# Editing a minibinder against a bacterial Rieske domain-containing protein

The target is a bacterial Rieske domain-containing protein.

Target sequence: MTTHTLFALDSIGSGTGRKVEIDGLEILLVRIDDDIYAISDTCSHADVSLSNGFVEADDCAVECPKHGASFDLRTGEALTLPAIRPVPTYEVAVIDGDVVLTLAPLEEDA

Starting binder sequence: SPEAKEFLRELKRAMRRMPSSKREELRELFERMRDAKKAGDIARVYEIMMELVELLASEGFSREEIVEYLLEILEGV

A model of the two together, with the target as the first chain:
Amino acid sequence: MTTHTLFALDSIGSGTGRKVEIDGLEILLVRIDDDIYAISDTCSHADVSLSNGFVEADDCAVECPKHGASFDLRTGEALTLPAIRPVPTYEVAVIDGDVVLTLAPLEEDA
Amino acid sequence: SPEAKEFLRELKRAMRRMPSSKREELRELFERMRDAKKAGDIARVYEIMMELVELLASEGFSREEIVEYLLEILEGV
């Protein structure tokens, strides 16, 4: 398990997202109020970047740039078709005002 | 459109509140419908579409809304 201190929570606006690249993974961080969520930046339906889409703060979701493909920020589950597979989520927390991402070993290391 | 946005908002709410087994069934049915379309099996697409319509209708959507949505999605895939 590795931890990465990314940026201060106050550096990102509520209702917005920021893409980071860590160990070859592209990860979208989304802030809603004082909460932070981390999901894979790659839409499972279309292999497009979710950071190019829209944060749906009222729904705790992010909409892929393709119309109608939304993902739950808490679980990564596909909420609308044509997406049917979830996107990976990552452990993230706010520690001393900083967004801290925790990455576990992935199956690719096996 | 405002109507399409409202339908998708309600769909997201329904997806979250339904049991996980029902969500999995919906996703499996859609995957099979997409595969049947790719195989040119029109009769099978119709059969699966009706199952999806019934599954989503139990969440309060009109059958016409559901069919419109599914046809639009299939056109895009």
């Amino acid at each position: 398990m590795t931890t990465h201190t990314l940026f201060a929570l106050d550096s990102i606006g509520s209702g917005t997202g920021r893409k980071v690249e860590i160990d070859g993974l592209e990860i979208l961080l989304v802030r809603i109020d004082d909460d932070i969520y981390a999901i894979s930046d790659t839409c499972s339906h279309a292999d497009v970047s979710l950071s190019n889409g829209f944060v749906e703060a009222d729904d705790c979701a992010v909409e892929c740039p393709k119309h109608g493909a939304s993902f739950d920020l808490r679980t990564g589950e596909a909420l609308t078709l044509p997406a049917i597979r979830p996107v990976p989520t990552y452990e993230v927390a706010v520690i001393d005002g900083d967004v801290v991402l925790t990455l576990a070993p992935l199956e690719e290391d096996a | 459109s405002p109507e399409a946005k409202e339908f998708l908002r309600e769909l997201k709410r329904a997806m979250r509140r339904m049991p996980s087994s029902k969500r999995e069934e919906l996703r499996e049915l859609f995957e099979r419908m997409r595969d049947a379309k790719k195989a040119g099996d029109i009769a099978r697409v119709y059969e699966i579409m009706m199952e999806l319509v019934e599954l989503l209708a139990s969440e309060g959507f009109s059958r016409e809304e559901i069919v419109e949505y599914l046809l639009e999605i299939l056109e895009g895939v």

All structures and binding outcomes here come from computer prediction, and none has been measured.

## Round 1: F30A

Problem: What happens when Phe30, in the binder's second helix, shrinks to alanine?

Solution: F30A is predicted to weaken binding. The phenylalanine ring rests against the target's Leu81, Pro82 and Ile84, whereas the variant has no reliable docked position. A methyl group is probably too small to cover this hydrophobic patch. The starting sequence remains the working design.

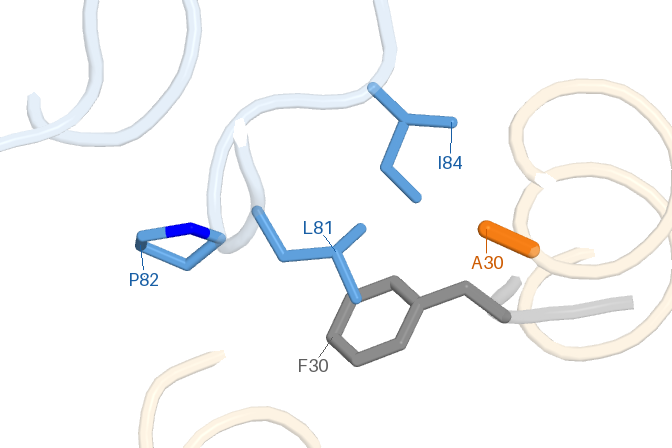
F30A beside the target's Leu81, Pro82 and Ile84, with the old side chain gray, the new one orange and target residues blue. Only one of the repeated predictions is pictured each time, with dashes for its possible hydrogen bonds; the text counts only contacts that most of the models share.

## Round 2: L11Q

Problem: How does the binder fare with glutamine replacing Leu11 in its first helix?

Solution: It is a poorer predicted binder, so Leu11 stays. The leucine lies against the target's Thr80, and with glutamine the complex becomes uncertain. A polar amide may be costly to bury where a hydrocarbon side chain fits.

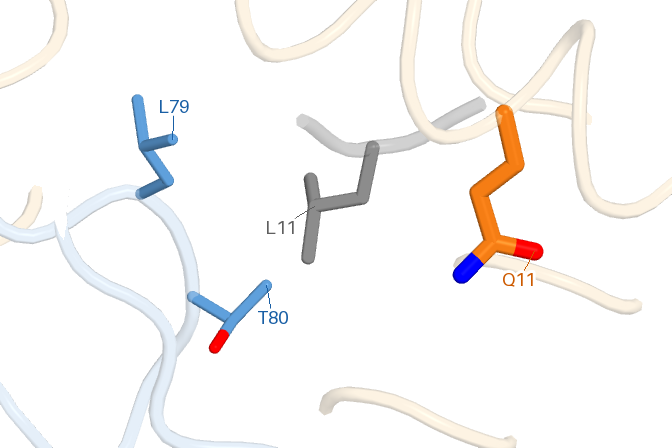
L11Q overlaid on the earlier pose, near the target's Leu79 and Thr80.

## Round 3: Y69L

Problem: What does exchanging Tyr69 for leucine do in the binder's fourth helix?

Solution: Y69L is expected to hurt and is dropped. Tyrosine both touches the target's Leu81 and hydrogen bonds to its backbone. Leucine is shorter and has no hydroxyl, which may explain why the variant cannot be placed with confidence.

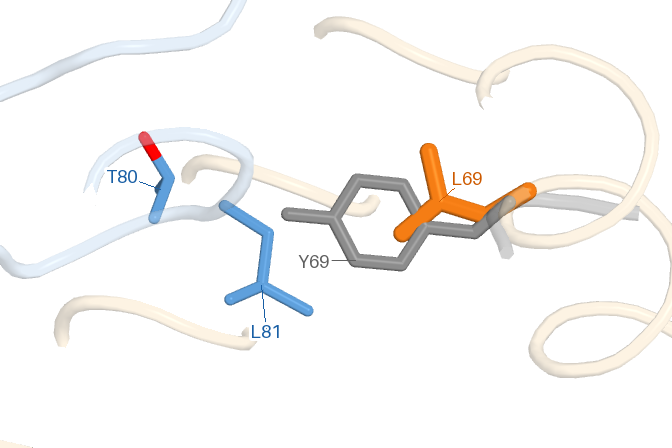
Y69L overlaid on the earlier pose, near the target's Thr80 and Leu81.

## Round 4: R27I

Problem: Arg27, in the binder's second helix, becomes isoleucine. What follows?

Solution: The variant is predicted to bind more weakly and is set aside. Arginine forms a salt bridge with the target's Glu77, hydrogen bonds to the backbone of Ala78 and leans on Ile84. Isoleucine could supply only nonpolar contact, a likely reason that no dependable pose emerges.

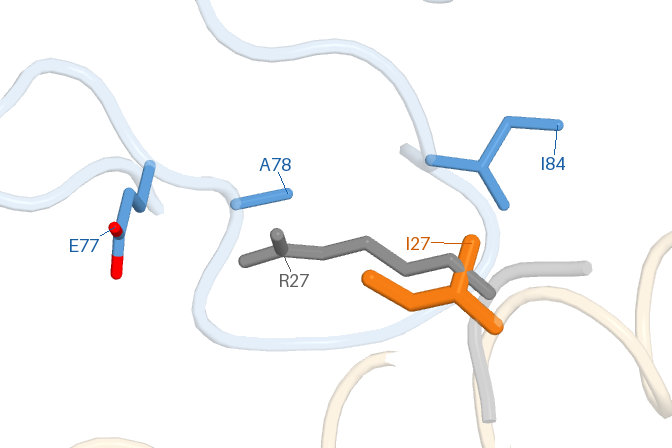
R27I with the target's Glu77, Ala78 and Ile84.

## Round 5: K12R

Problem: Does it matter whether position 12, in the binder's first helix, is lysine or arginine?

Solution: K12R is predicted to strengthen binding and enters the working design. Both residues form salt bridges with the target's Glu56 and Asp59 and touch Leu79. Arginine gives up contact with the target's Ser70 and Thr80 but lies against Glu56, and the binder's Arg13 gains a salt bridge to Asp59. The broad guanidinium group may engage this acidic patch better than lysine's single amine.

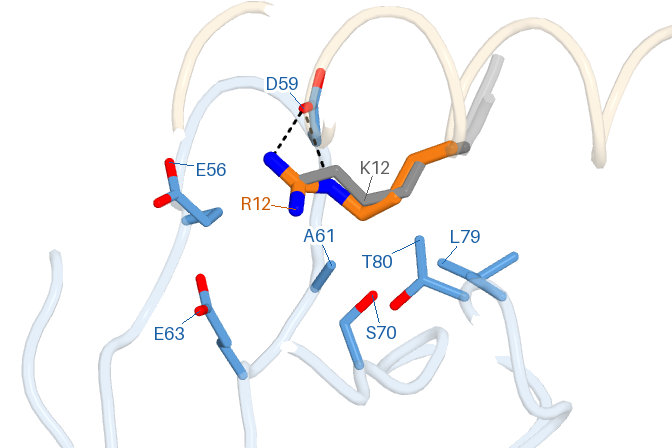
K12R with target residues including Glu56, Asp59, Leu79 and Thr80.

## Round 6: R12Y and E31L

Problem: What comes of placing tyrosine at binder position 12 and leucine at position 31?

Solution: The pair gives a much poorer predicted binder, with no trustworthy pose, and is discarded. Tyrosine cannot reproduce Arg12's salt bridges to the target's Glu56 and Asp59. Leucine replaces a glutamate that touches the target's Ile84 from the second helix. Either edit, or both, could be responsible.

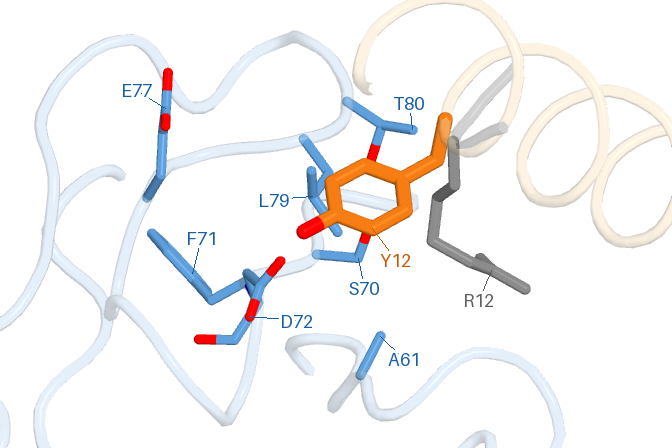
R12Y overlaid on the earlier pose, near target residues including Ser70, Leu79 and Thr80.

## Round 7: I66V and G76A

Problem: How do I66V and G76A together affect the binder's fourth helix?

Solution: They are expected to help, and both join the working design. Position 66 has no consistent target contact as either residue. Gly76 only grazes the target's His67, while alanine settles against it, and the binder's Glu31 gains a salt bridge to the target's Arg85. Alanine's extra methyl and greater helix preference offer a plausible explanation, but the two edits are not tested separately.

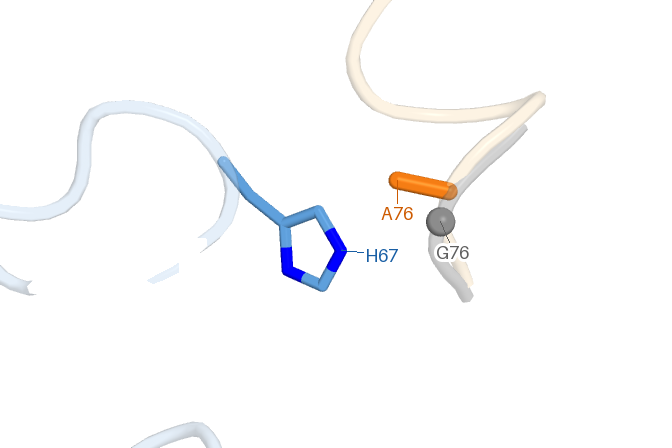
G76A beside the target's His67.

## Round 8: E31A

Problem: What is the effect of trimming the binder's Glu31 to alanine?

Solution: E31A is predicted to weaken binding sharply, so glutamate stays. It touches the target's Ile84 and now pairs with Arg85. Alanine has neither the reach nor the negative charge, which probably accounts for the uncertain docking of the variant.

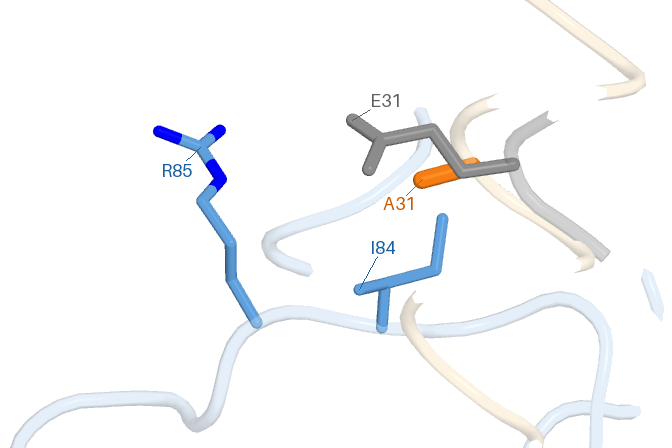
E31A with the target's Ile84 and Arg85.

## Round 9: M15Q

Problem: How does glutamine compare with Met15 in the binder's first helix?

Solution: The glutamine variant is far inferior by the score and is not kept. Methionine nestles against the target's Leu79, and without it the binder finds no convincing position. Because the two side chains are similar in length, the loss of hydrophobic character is the likelier cause.

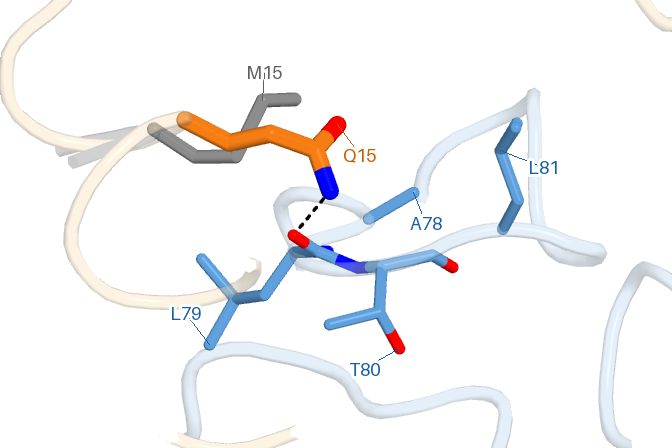
M15Q beside the target's Ala78, Leu79, Thr80 and Leu81.

## Round 10: S21A and V77Q

Problem: What happens with S21A in the binder's second helix and V77Q at its C-terminus?

Solution: Predicted binding weakens, and neither edit is adopted. Position 21 has no lasting target contact before or after. Val77 brushes the target's Pro82, and glutamine brushes both Pro82 and His45. These faint contacts do not explain the decline or show which edit causes it.

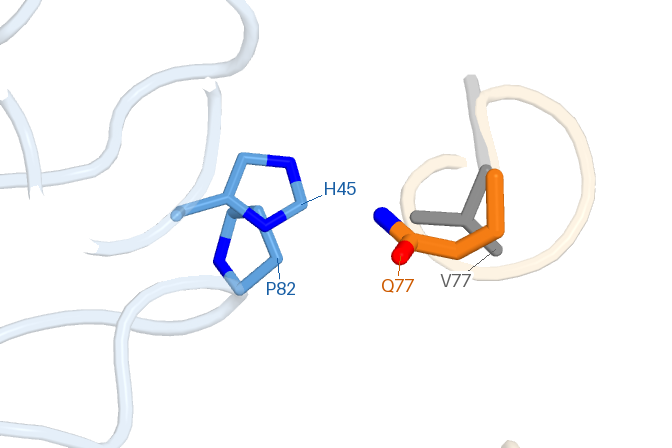
V77Q near the target's His45 and Pro82.

## Round 11: R16L

Problem: What does leucine do in place of Arg16, in the binder's first helix?

Solution: R16L is expected to hurt badly and is rejected. Arginine hydrogen bonds to the target's backbone at Asp59 and Cys60, forms a salt bridge with Asp72 and touches Leu79. Leucine removes a like charge from near the target's Arg74, but the variant has no secure pose. The polar bonds appear to be worth much more than any repulsion relieved.

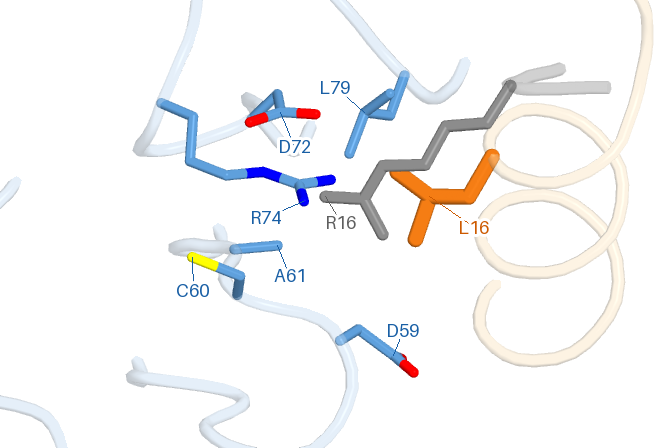
R16L with target residues including Asp59, Cys60, Asp72, Arg74 and Leu79.

## Round 12: M15Q and E31A

Problem: How does the binder behave when M15Q and E31A are combined?

Solution: It is predicted to bind far more weakly, as with each edit alone, and the working design stands. The pair removes the methionine beside the target's Leu79 and the glutamate beside Ile84 and Arg85. The docking is again unreliable, with no sign that either edit compensates for the other.

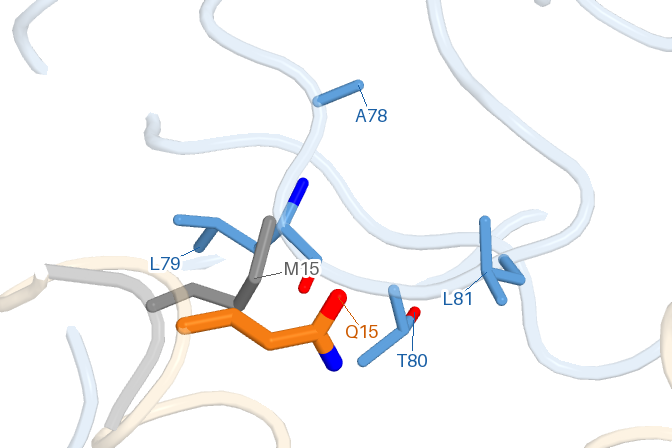
M15Q overlaid on the earlier pose, near the target's Ala78, Leu79, Thr80 and Leu81.

## Round 13: R9K and R12K

Problem: What if the binder's Arg9 and Arg12 both become lysine?

Solution: The result is inferior by the score, so both arginines remain. Position 9 just skims the target's Asp59 either way. Lys12 preserves the salt bridges to the target's Glu56 and Asp59, trading close packing on Glu56 for Thr80. The binder's Ala76 even gains a backbone hydrogen bond with the target's His67, and its Val77 closes on Pro82. More contacts need not mean a better design. The result fits round 5's preference for Arg12, though R9K may contribute.

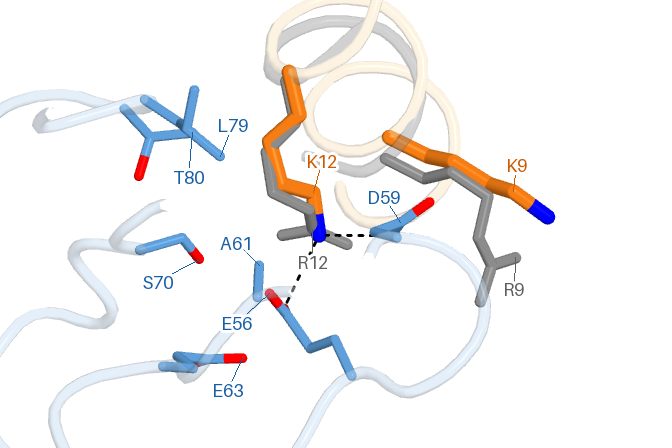
R12K and R9K with target residues including Glu56, Asp59, Leu79 and Thr80.

## Round 14: L8T and A76S

Problem: How do threonine at binder position 8 and serine at position 76 change the prediction?

Solution: Together they are expected to hurt considerably, and both are dropped. Leu8 lies against the target's Thr80 and Ala76 against His67, while the variant's placement is unresolved. Each edit puts a hydroxyl at a nonpolar contact and lowers helix preference, so either could be at fault.

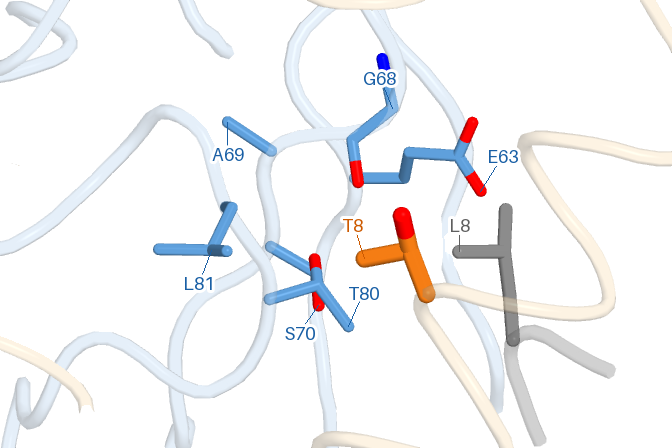
L8T overlaid on the earlier pose, near target residues including Gly68, Ser70 and Thr80.

## Round 15: R9M and F30Y

Problem: What results from pairing R9M with F30Y in the binder?

Solution: Predicted binding is about the same, and the working design is unchanged. Methionine, like Arg9, only grazes the target's Asp59. Phe30 at this stage covers the target's Leu81 and Pro82, and tyrosine keeps both while also reaching Ile84. Retaining an aromatic ring seems sufficient, although the two edits could have offsetting effects.

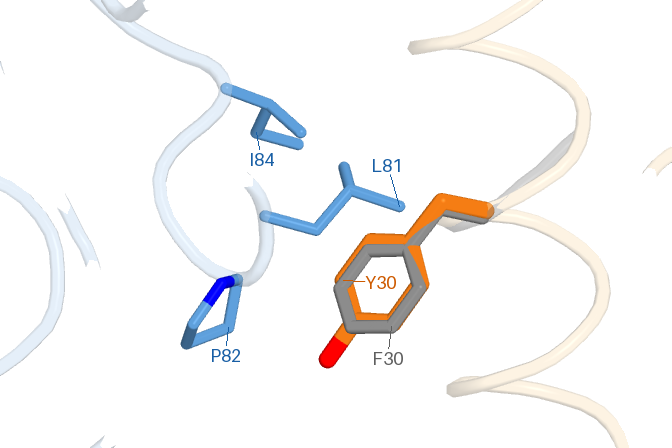
F30Y with the target's Leu81, Pro82 and Ile84.

## Round 16: R12P and V77M

Problem: What happens when the binder takes proline at position 12 and methionine at position 77?

Solution: This is a much poorer predicted binder, lacking a credible pose, and it is not carried forward. Proline removes Arg12's salt bridges to the target's Glu56 and Asp59 and may distort the first helix. Val77 has only a glancing contact with the target's Pro82. R12P is therefore the stronger suspect, though it is not tested alone.

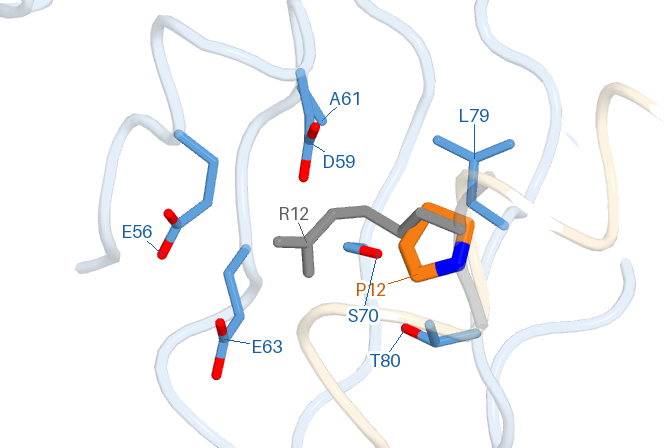
R12P overlaid on the earlier pose, near target residues including Glu56, Asp59 and Leu79.

## Round 17: M49L

Problem: What does replacing Met49 with leucine do in the binder's third helix?

Solution: M49L is predicted to weaken binding greatly, so methionine stays. Met49 makes no regular contact with the target, yet the variant no longer docks reliably. The contacts do not explain this, though branched leucine might disturb the packing of the binder's own helices.

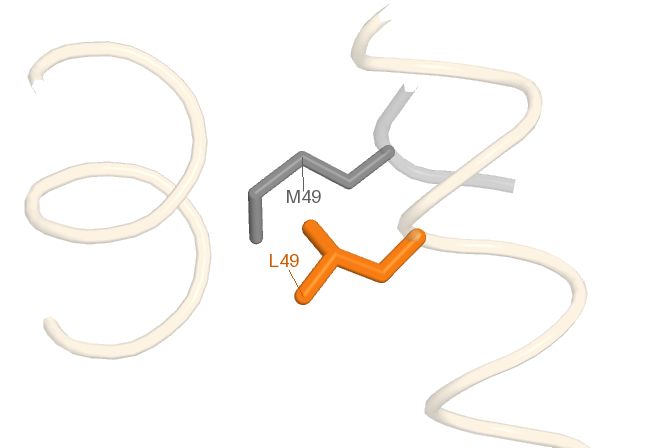
M49L, with no target residue close enough to be drawn.

## Round 18: R13S and F30L

Problem: How does the binder fare with serine at position 13 and leucine at position 30?

Solution: It is far inferior by the score, and both edits are discarded. Serine cannot keep Arg13's salt bridge to the target's Asp59, and leucine lacks the flat ring that Phe30 lays on Leu81 and Pro82. The resulting pose is uncertain. A need for an aromatic residue would fit rounds 1 and 15, but the lost charge may matter too.

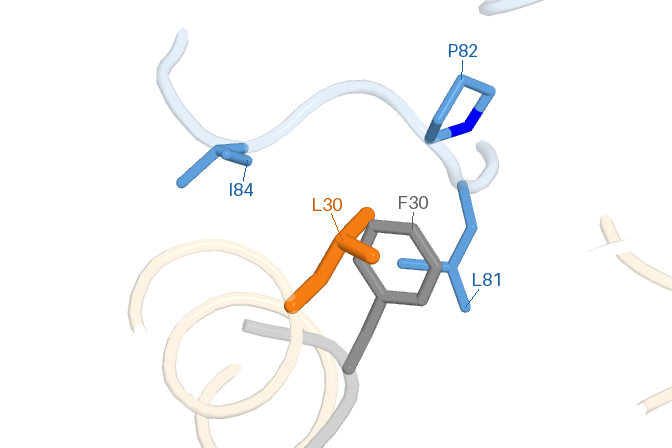
F30L with the target's Leu81, Pro82 and Ile84.

## Round 19: E59P

Problem: What is the effect of turning Glu59, in a binder loop, into proline?

Solution: The variant is predicted to bind much more tightly and becomes the working design. Neither residue has a steady target contact, but the binder shifts on the target. Its Arg12 leaves Glu56 to lie against Gly68 and Thr80. Its Met15 also reaches Thr80, while its Leu8 and Leu11 lose that contact. Proline may stiffen the loop, or removing a negative charge may suit this acidic target. The contacts alone do not settle the cause.

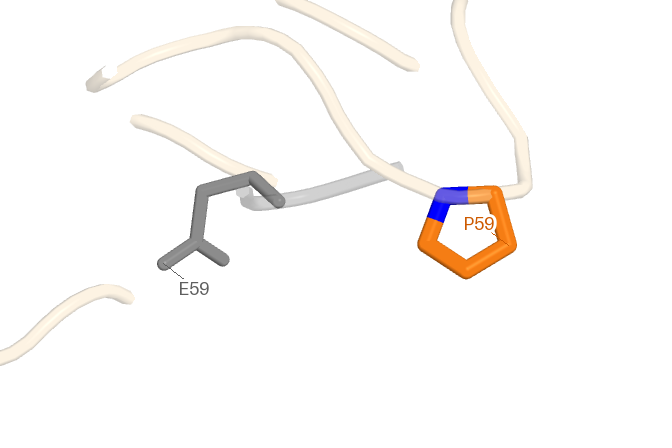
E59P, with the old binder overlaid on the new pose and no target residue close enough to be drawn.

## The resulting design

The best design overall carries K12R, E59P, I66V and G76A. It is a far better predicted binder than the start, and its interface is modelled with confidence.

Final binder sequence: SPEAKEFLRELRRAMRRMPSSKREELRELFERMRDAKKAGDIARVYEIMMELVELLASPGFSREEVVEYLLEILEAV

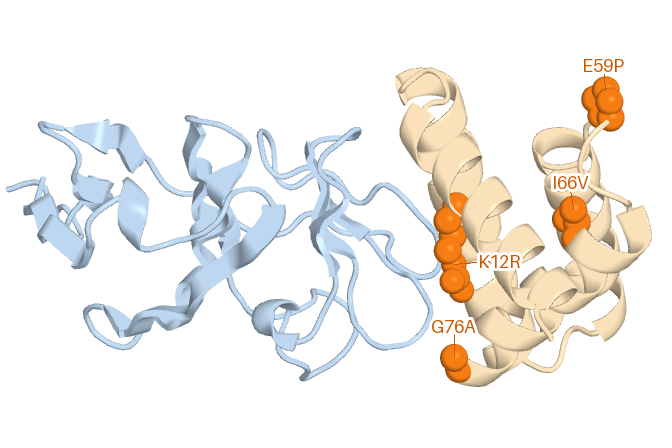
The final complex, with the target pale blue, the binder pale orange and side chains that differ from the start shown as orange spheres.

## What this target wants from a binder

The predictions favor long, positively charged side chains facing the target's acidic residues. In the final pose, the binder's Arg16 pairs with Glu56 and Asp59, its Arg17 with Asp59, and its Arg23 and Arg27 with Glu77. Arg27 also bonds to the target's Ala78 backbone. Arginine is preferred at binder position 12 as well, although it ends up against the target's Gly68 and Thr80 without its earlier salt bridges. The charges reverse at the target's Arg85, which is met by the binder's Glu31.

The target's loop from Leu79 to Ile84 favors hydrophobic cover. The binder's Met15 lies on Thr80, and its Phe30 and Ile73 on Leu81 and Pro82, with tyrosine apparently tolerated at position 30. The binder's Tyr69 adds a hydrogen bond to the target's Leu81 backbone, and its small Ala76 fits against His67.

The predictions disfavor stripping the charge from binder positions 16, 27 or 31, shrinking the aromatic residues at 30 or 69, and putting polar glutamine at 11 or 15, although these edits are all tested before the pose shifts. Positions away from the target also deserve care, since the predictions strongly favor methionine over leucine at 49 and proline over glutamate at 59.